Designing a minibinder against the methyltransferase RsmD

The starting design is a 71-residue minibinder that lays a long N-terminal loop and parts of two helices against its target, the 16S rRNA (guanine(966)-N(2))-methyltransferase RsmD from Bacillaceae.

Target sequence: MRIISGEFKGRQLKAVPGMNTRPTSDKVREAFFHGTGPYFEGGLFLDLFGGSGAVGLEALSRGFERAVFVERNGKAFAVLKENVNKTGAGDRAELYRSEAGRALKAAVGRELVFDMIYMDPPYDDDSYEEKISYIADNGLLHSDGLLAAEHRNDKQLPEEISGLKLLRRMDYGSTALTLYQH

Starting design: NPGGRGIMAPGEKPPENAEEFAAAARRVLREKGPKRALRLLRFILRMYPDDEELRALAERAERELAEEEAQ

Here is the predicted structure of the unmutated complex.
Amino acid sequence: MRIISGEFKGRQLKAVPGMNTRPTSDKVREAFFHGTGPYFEGGLFLDLFGGSGAVGLEALSRGFERAVFVERNGKAFAVLKENVNKTGAGDRAELYRSEAGRALKAAVGRELVFDMIYMDPPYDDDSYEEKISYIADNGLLHSDGLLAAEHRNDKQLPEEISGLKLLRRMDYGSTALTLYQH
Amino acid sequence: NPGGRGIMAPGEKPPENAEEFAAAARRVLREKGPKRALRLLRFILRMYPDDEELRALAERAERELAEEEAQ
């Protein structure tokens, strides 16, 4: 998989061993950034289920100033670290080997406020609403910020979660993105 | 400290060269101020470090930011 656009365009990223790399993931990532950017004037990005880091690294490549990556799986975290090093983004990336909920609590304690949050939890994860509510209730998303939840297309997320309103839903075959903002 | 906003309206073609990026940065400077413009210019200059117009625009934005902070 490769960085699609911006400063790191064309740099190759390692995939996490044992994960299926799917064309829809590249298509989803391209569509998301094209629709929300395609380039950005700085800001703080959260990649809450970082995996290989493709989403957060794309955000940095397209103009975000800093990105926080959260990944609990040891193999995936090792790949994430390698990919951050390969892009040269190390001074702009904060990497946490942690479960997402714990990482969100730590972010609250640091008084972090994100301009954009991306979450792509494992398919069996039913905690979308819980995590989105926590983000909204604890001021983790900037008042002009955007939260993107990647999920299966047979799932419908609520129109409103703790004051965040569904802005748009985009469908890409079996995958959908639901965007929220204040 | 707002950031992370896209620099284009939906359906617009993205900037493809230094001149188009400079136009985008000027728009941000006019509409959003020097602090946000400098964040964008810092990114653009990573891609076009030797472009004279982009460097001059960054210097202008730096001066405008310094003037705002002195008030």
């Amino acid at each position: 998989m490769r960085i699609i656009s911006g400063e790191f365009k064309g740099r190759q990223l390692k995939a996490v061993p044992g994960m299926n790399t799917r064309p829809t993931s590249d298509k989803v990532r391209e569509a998301f950034f094209h629709g929300t950017g395609p380039y950005f004037e700085g800001g703080l990005f959260l990649d809450l289920f970082g995996g290989s880091g493709a989403v957060g690294l794309e955000a940095l490549s397209r103009g975000f100033e800093r990105a926080v990556f959260v990944e609990r799986n040891g193999k995936a975290f090792a790949v994430l670290k390698e990919n951050v090093n390969k892009t040269g983004a190390g001074d702009r990336a904060e990497l946490y080997r942690s479960e997402a909920g714990r990482a969100l609590k730590a972010a609250v304690g640091r008084e972090l406020v994100f301009d954009m949050i991306y979450m792509d939890p494992p398919y069996d994860d039913d905690s979308y609403e819980e995590k989105i509510s926590y983000i909204a209730d604890n001021g983790l998303l900037h008042s002009d910020g955007l939260l993107a939840a990647e999920h299966r297309n047979d799932k419908q997320l609520p129109e409103e979660i703790s004051g965040l309103k569904l802005l748009r839903r985009m469908d890409y075959g079996s995958t959908a993105l639901t965007l929220y903002q204040h | 400290n707002p950031g992370g906003r896209g620099i284009m309206a939906p359906g617009e073609k993205p900037p493809e060269n230094a001149e188009e990026f400079a136009a985008a940065a000027r728009r941000v400077l006019r509409e959003k101020g020097p602090k946000r413009a400098l964040r964008l210019l810092r990114f653009i200059l990573r891609m076009y470090p030797d472009d004279e117009e982009l460097r001059a625009l960054a210097e202008r934005a730096e001066r405008e930011l310094a003037e705002e902070e002195a008030q």

The binder's loop makes backbone hydrogen bonds with target Y39, E41 and G42, while binder I7, P15, F21 and F43 gather around target Y39. From helix 2, binder R36 forms a salt bridge with target E41, and R46 with target E7. Nothing here is measured: every structure and outcome comes from a structure prediction model. Each mutant is compared with the parent sequence, meaning the best design up to that point.

1. What does M8V do to a loop residue that rests against target P38? Predicted binding is about the same, and the parent sequence stays. Valine still reaches P38, so a shorter nonpolar side chain seems adequate. Elsewhere, binder G3 gains a backbone hydrogen bond with target D144, while binder G4 loses its bond to target G42 and binder R5 its salt bridge with D144.

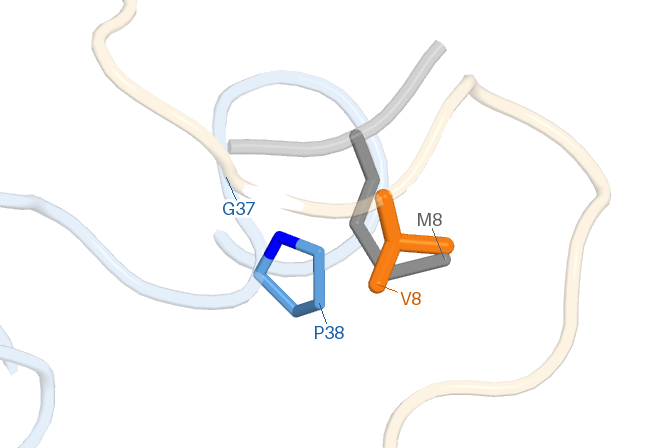
The M8V swap beside target G37 and P38, with the old side chain gray, the new one orange and target residues blue. Here and below, any dashes link polar atoms that lie close in one sampled model; the description keeps to bonds found in a majority of the models.

2. Binder R39, in helix 2, only grazes target E41, so how does R39K fare? It comes out level in the prediction and is not kept. The mutant cannot be placed reliably, which leaves the lysine's contacts unknown. Keeping the positive charge at a marginal contact may explain the lack of change.

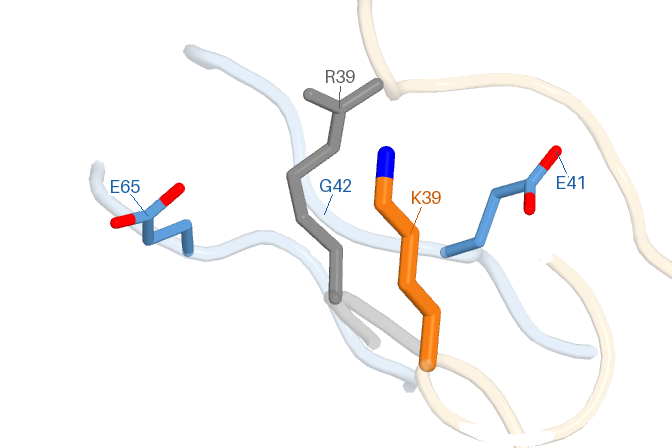
The R39K swap near target E41, G42 and E65.

3. What follows from P15R, which replaces a loop proline lying against target Y39? The mutant is predicted to bind worse and is dropped. Its position on the target is uncertain. Proline stiffens a loop and offers a compact surface to an aromatic ring, and a flexible, charged arginine probably does neither job.

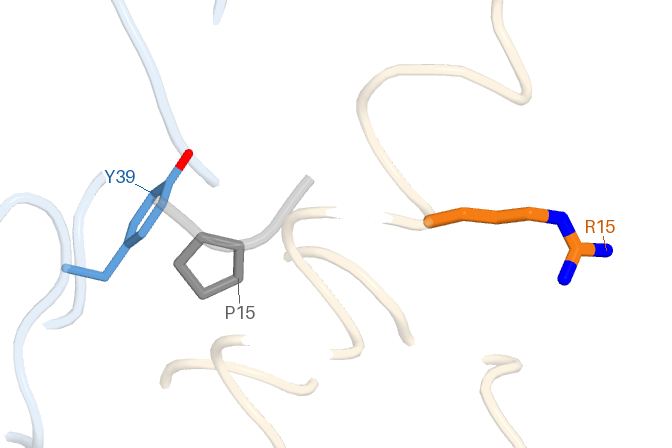
The P15R swap near target Y39, with the mutant laid onto the earlier design's pose.

4. How does the binder respond to G3S/G4I/G6W/F43M? In the loop, G3 brushes target E41 to G43 and D115, G4 bonds to the backbone of target G42, and G6 skims target T36, G37, Y39 and F40. In helix 2, F43 contacts target Y39, R62 and G63. Computed binding goes up, and this mutant becomes the parent sequence.

Binder I4 now nestles against target G42, G43, F64 and D115, with a backbone hydrogen bond to E41. Binder W6 lies against target Y39 and bonds to its backbone, M43 keeps only the Y39 contact, and S3 just reaches target D144. Binder R5 trades its links to target E41 and D144 for T36 and F40, and binder I7 loses its backbone bond to Y39. Replacing glycines with large side chains plausibly buries more surface, but this mutant cannot divide the credit among its swaps.

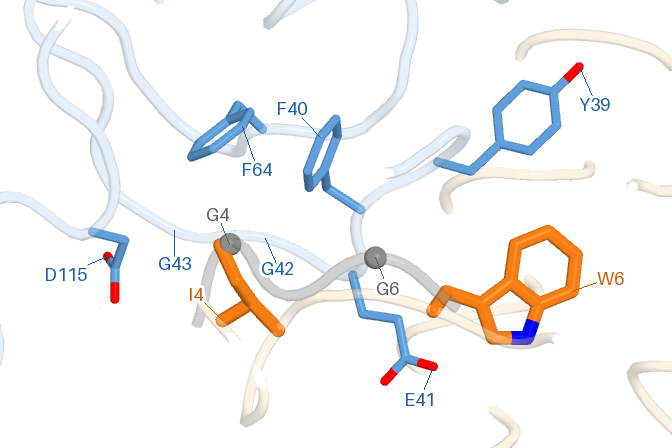
The G4I and G6W swaps along target Y39 to G43, F64 and D115.

5. What happens when M47A shortens the helix 2 residue that covers target G6 and E7? Predicted binding is much weaker, so methionine stays. No dependable pose emerges. A glycine leaves the target's backbone exposed for a long, pliable side chain to cover, and alanine is probably too short to reach it.

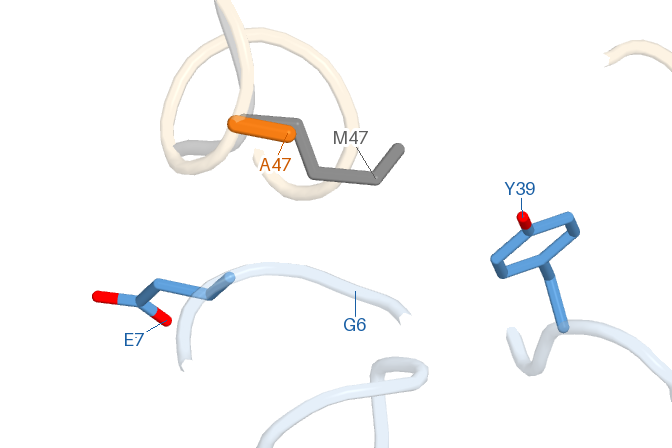
The M47A swap near target G6, E7 and Y39, with the mutant laid onto the earlier design's pose.

6. Where does N1K/I4H/P14V/R46W leave the design? Binder N1 touches target D144, I4 sits in the patch around target F64, P14 meets target H34 and P38, and R46 lies against target E7 and R92. The mutant falls far behind in the prediction and is discarded. Its placement is unreliable. A more polar residue at binder position 4 or the lost charge at 46 could be responsible, but no single swap can be blamed.

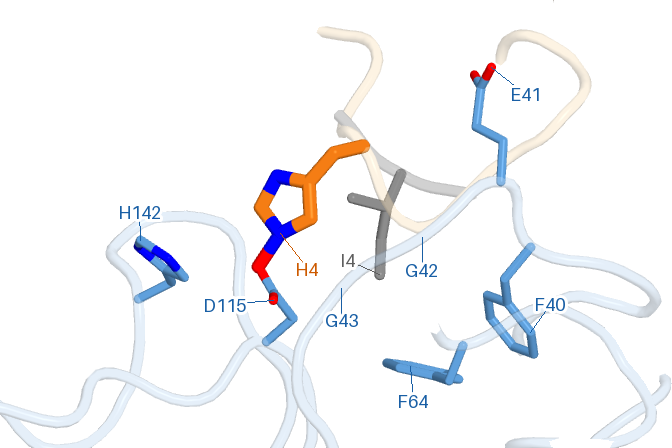
The I4H swap among target F40 to G43, F64, D115 and H142.

7. Binder R5 touches target T36 and F40 and hydrogen-bonds to the T36 backbone, so what does R5P change? Computed binding goes down, and arginine is retained. The model gives no trustworthy arrangement for this mutant. Proline cannot donate a hydrogen bond and restricts the backbone, either of which could unsettle the loop.

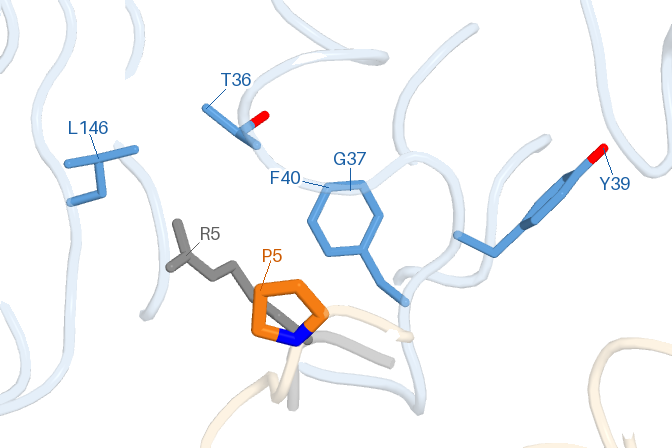
The R5P swap near target T36, G37, Y39, F40 and L146.

8. What is the effect of M8F, where the binder's methionine touches target P38? This mutant comes out ahead in the prediction and is the new parent sequence. Phenylalanine keeps P38 and also reaches target Y39. A broad ring likely suits the neighboring proline and tyrosine rings, whereas valine met only P38 and made no difference.

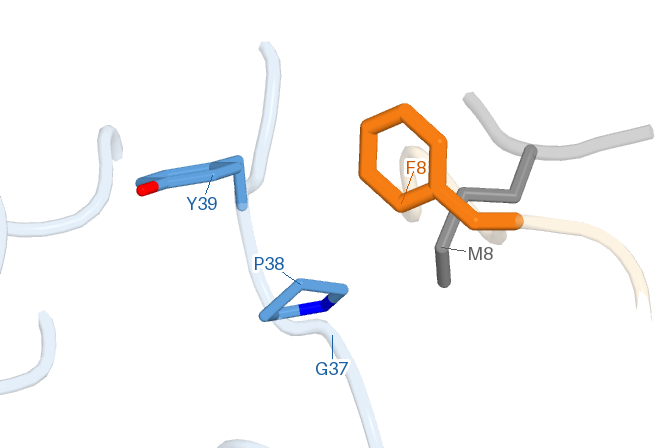
The M8F swap beside target G37, P38 and Y39.

9. How does I4D/R36H/L40N/R46L turn out? Binder I4 contacts target F40, G42, G43, F64 and D115. In helix 2, R36 and L40 both meet target E41, the arginine through a salt bridge, and R46 lies against target E7 and R92. Predicted binding is far weaker, and none of the swaps is kept. The pose is uncertain and the causes cannot be separated. Putting aspartate near target D115 while removing arginines beside glutamates may make for a poor charge match.

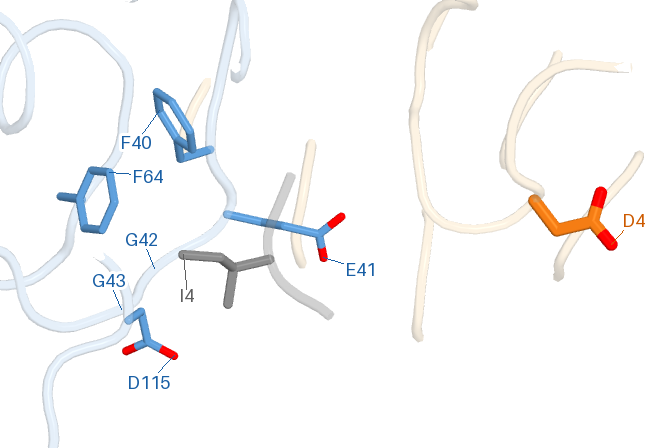
The I4D swap near target F40 to G43, F64 and D115, with the mutant laid onto the earlier design's pose.

10. What does N1K do alone, at a terminus that only brushes target D144? Computed binding holds steady, and the parent sequence is unchanged. The lysine forms a salt bridge with target D115 and touches H142, but a charge pair on a mobile chain end may be worth little. This suggests that the other swaps caused the drop in mutant 6.

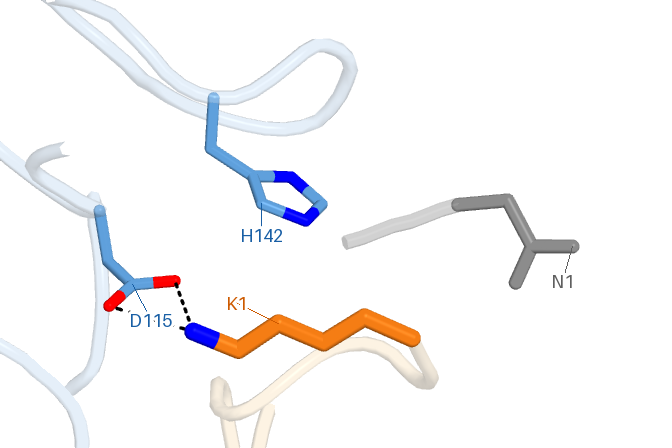
The N1K swap near target D115 and H142, with the old binder laid onto the new pose.

11. Binder W6 lies against target Y39 and shares a backbone hydrogen bond with it, so how does W6L compare? It is predicted to bind much worse, and tryptophan stays. Leucine keeps both interactions and even adds target F40 and E41, so its own contacts do not explain the drop. Elsewhere, binder P15 loses a backbone bond to Y39 and binder L40 parts from E41. The large ring may help hold the surrounding binder in place.

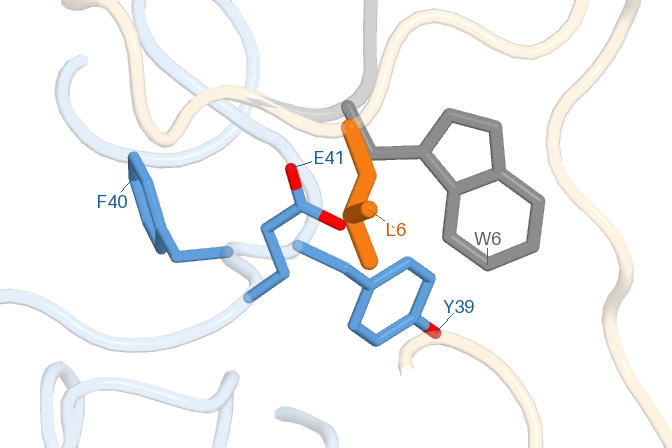
The W6L swap beside target Y39, F40 and E41.

12. What comes of L40K, at a helix 2 leucine resting against target E41? Predicted binding is much stronger, and the mutant takes over as the parent sequence. Binder K40 forms a salt bridge with E41, binder R36 gives up its own, and binder M47 now reaches target Y39. Lysine complements a carboxylate as leucine cannot, and pairing from this position may seat the helix better.

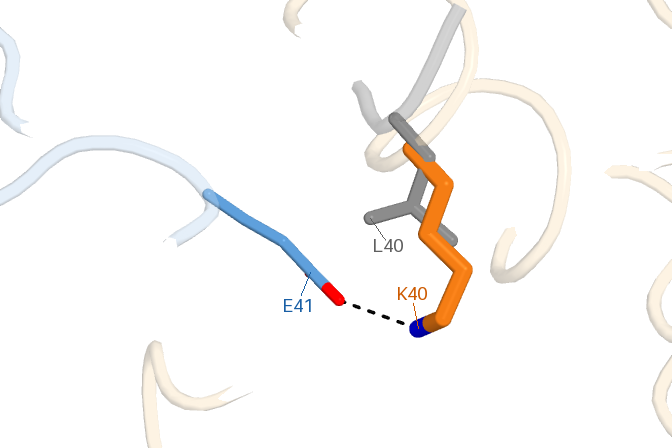
The L40K swap beside target E41.

13. How does R46Q play out, given that the binder's arginine touches both target E7 and the like-charged R92? Computed binding drops steeply, so arginine remains. The glutamine mutant cannot be positioned with confidence. Arginine's reach and its attraction to E7 probably outweigh any repulsion from R92.

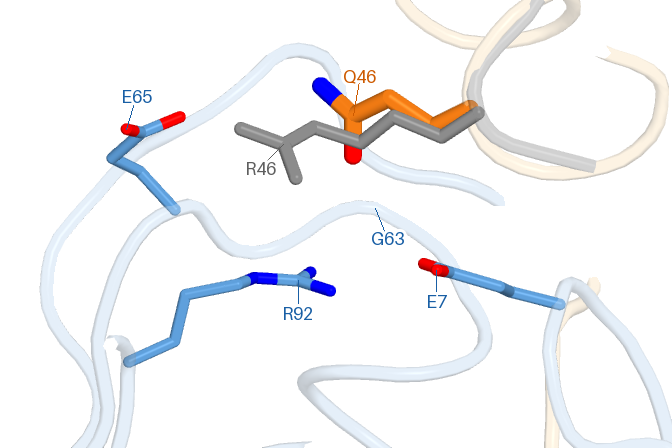
The R46Q swap near target E7, G63, E65 and R92, with the mutant laid onto the earlier design's pose.

14. What happens when I4G/W6G/F8M/K40L restores the starting residues at these positions? Binder I4 covers the patch around target F64, W6 and F8 lie against target Y39, F8 also meets P38, and K40 pairs with target E41. The mutant comes out far behind in the prediction and is set aside. It has no reliable pose. The drop fits the single swaps at binder positions 6, 8 and 40, though the share due to I4G is unknown.

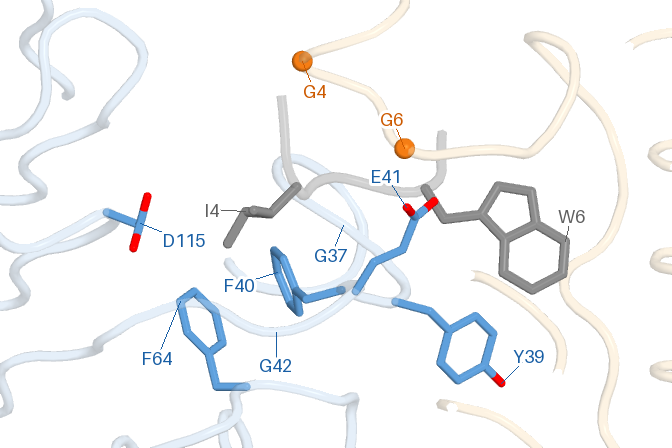
The I4G and W6G swaps near target Y39 to G42, F64 and D115, with the mutant laid onto the earlier design's pose.

15. Binder M43 touches target Y39 from helix 2, so what does M43Y bring? Predicted binding is far weaker, and methionine is kept. Tyrosine holds on to Y39, adds target R62 and G63 and hydrogen-bonds to the S61 backbone, while binder R5 gains bonds to the backbone of target G35 and G37. However, binder M47 loses target Y39 and binder R46 loses target R92. The rigid ring may nudge the helix out of its preferred seat.

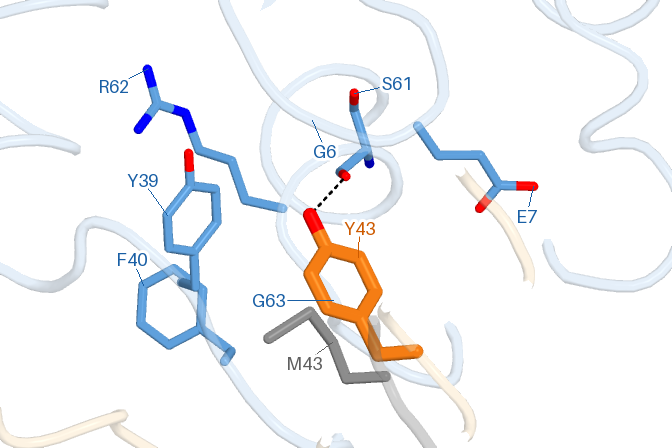
The M43Y swap among target G6, E7, Y39, F40 and S61 to G63.

16. What does N1Y make of the binder's slight contact with target D144? The mutant is predicted to bind worse and is not carried forward. Tyrosine hydrogen-bonds to target R168, and binder R5 leaves target F40 for the backbone of G35 and G37. A shift in the loop may be the cost, but the contacts offer no clear explanation.

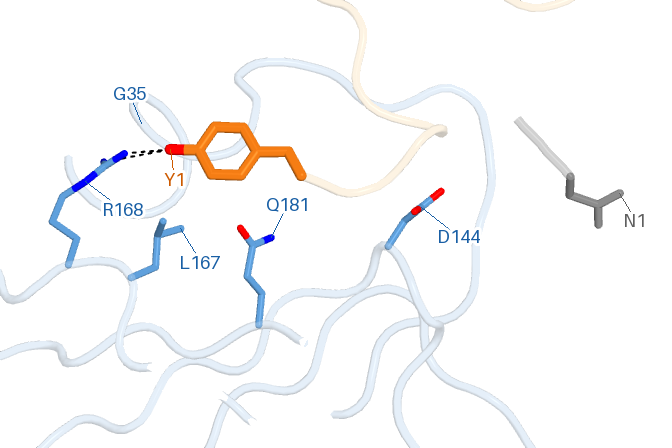
The N1Y swap near target D144, L167, R168 and Q181, with the old binder laid onto the new pose.

17. How does M43F fare, returning phenylalanine to where the binder's methionine meets target Y39? Computed binding goes down sharply, and the parent sequence stands. The ring touches target Y39, R62 and G63, and binder R5 gains a bond to the target G37 backbone. As with tyrosine, binder M47 loses Y39 and binder R46 loses target R92. This points to the ring rather than tyrosine's hydroxyl, and suggests that F43M contributed to mutant 4.

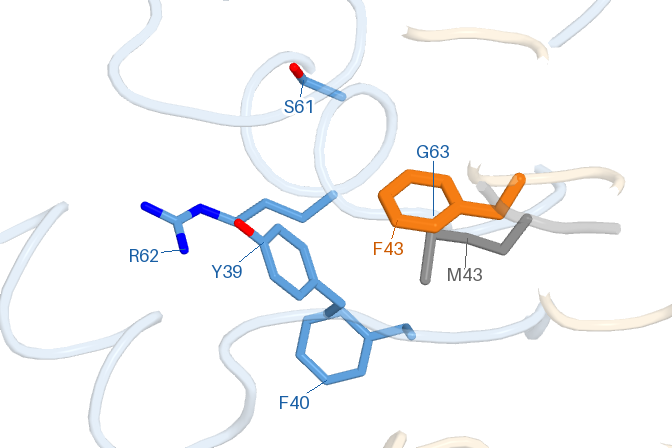
The M43F swap beside target Y39, F40 and S61 to G63.

The best design overall is mutant 12, which carries G3S/G4I/G6W/M8F/L40K/F43M. It is predicted to bind far better than the starting design, and its interface is modelled with confidence.

Final design: NPSIRWIFAPGEKPPENAEEFAAAARRVLREKGPKRALRKLRMILRMYPDDEELRALAERAERELAEEEAQ

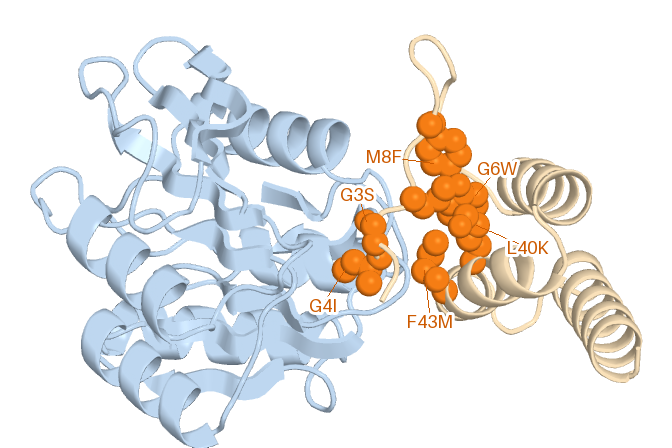
The whole final complex, with the target pale blue, the binder pale orange and side chains that differ from the start as orange spheres.

The predictions favor a binder that surrounds target P38 and Y39 and makes backbone hydrogen bonds with Y39 and E41. In the binder's loop, that means tryptophan at 6, phenylalanine at 8 and proline at 15, supported by F21 from helix 1. Arginine at 5 reaches target T36, F40 and L146. Isoleucine at 4 covers the patch around target F64, though it was never changed alone.

On helix 2, the predictions favor lysine at 40, which joins binder R39 in pairing with target E41, and arginine at 46 beside target E7. They also favor flexible methionines at 43 and 47, which cover target Y39, G6 and E7 between them.

They count against phenylalanine or tyrosine at binder position 43, leucine at 6, alanine at 47, glutamine at 46, proline at 5 and arginine at 15. New contacts from position 1 bring no predicted gain, and added contacts at 6 or 43 can accompany much weaker predicted binding, so each swap is best judged together with what its neighbors lose.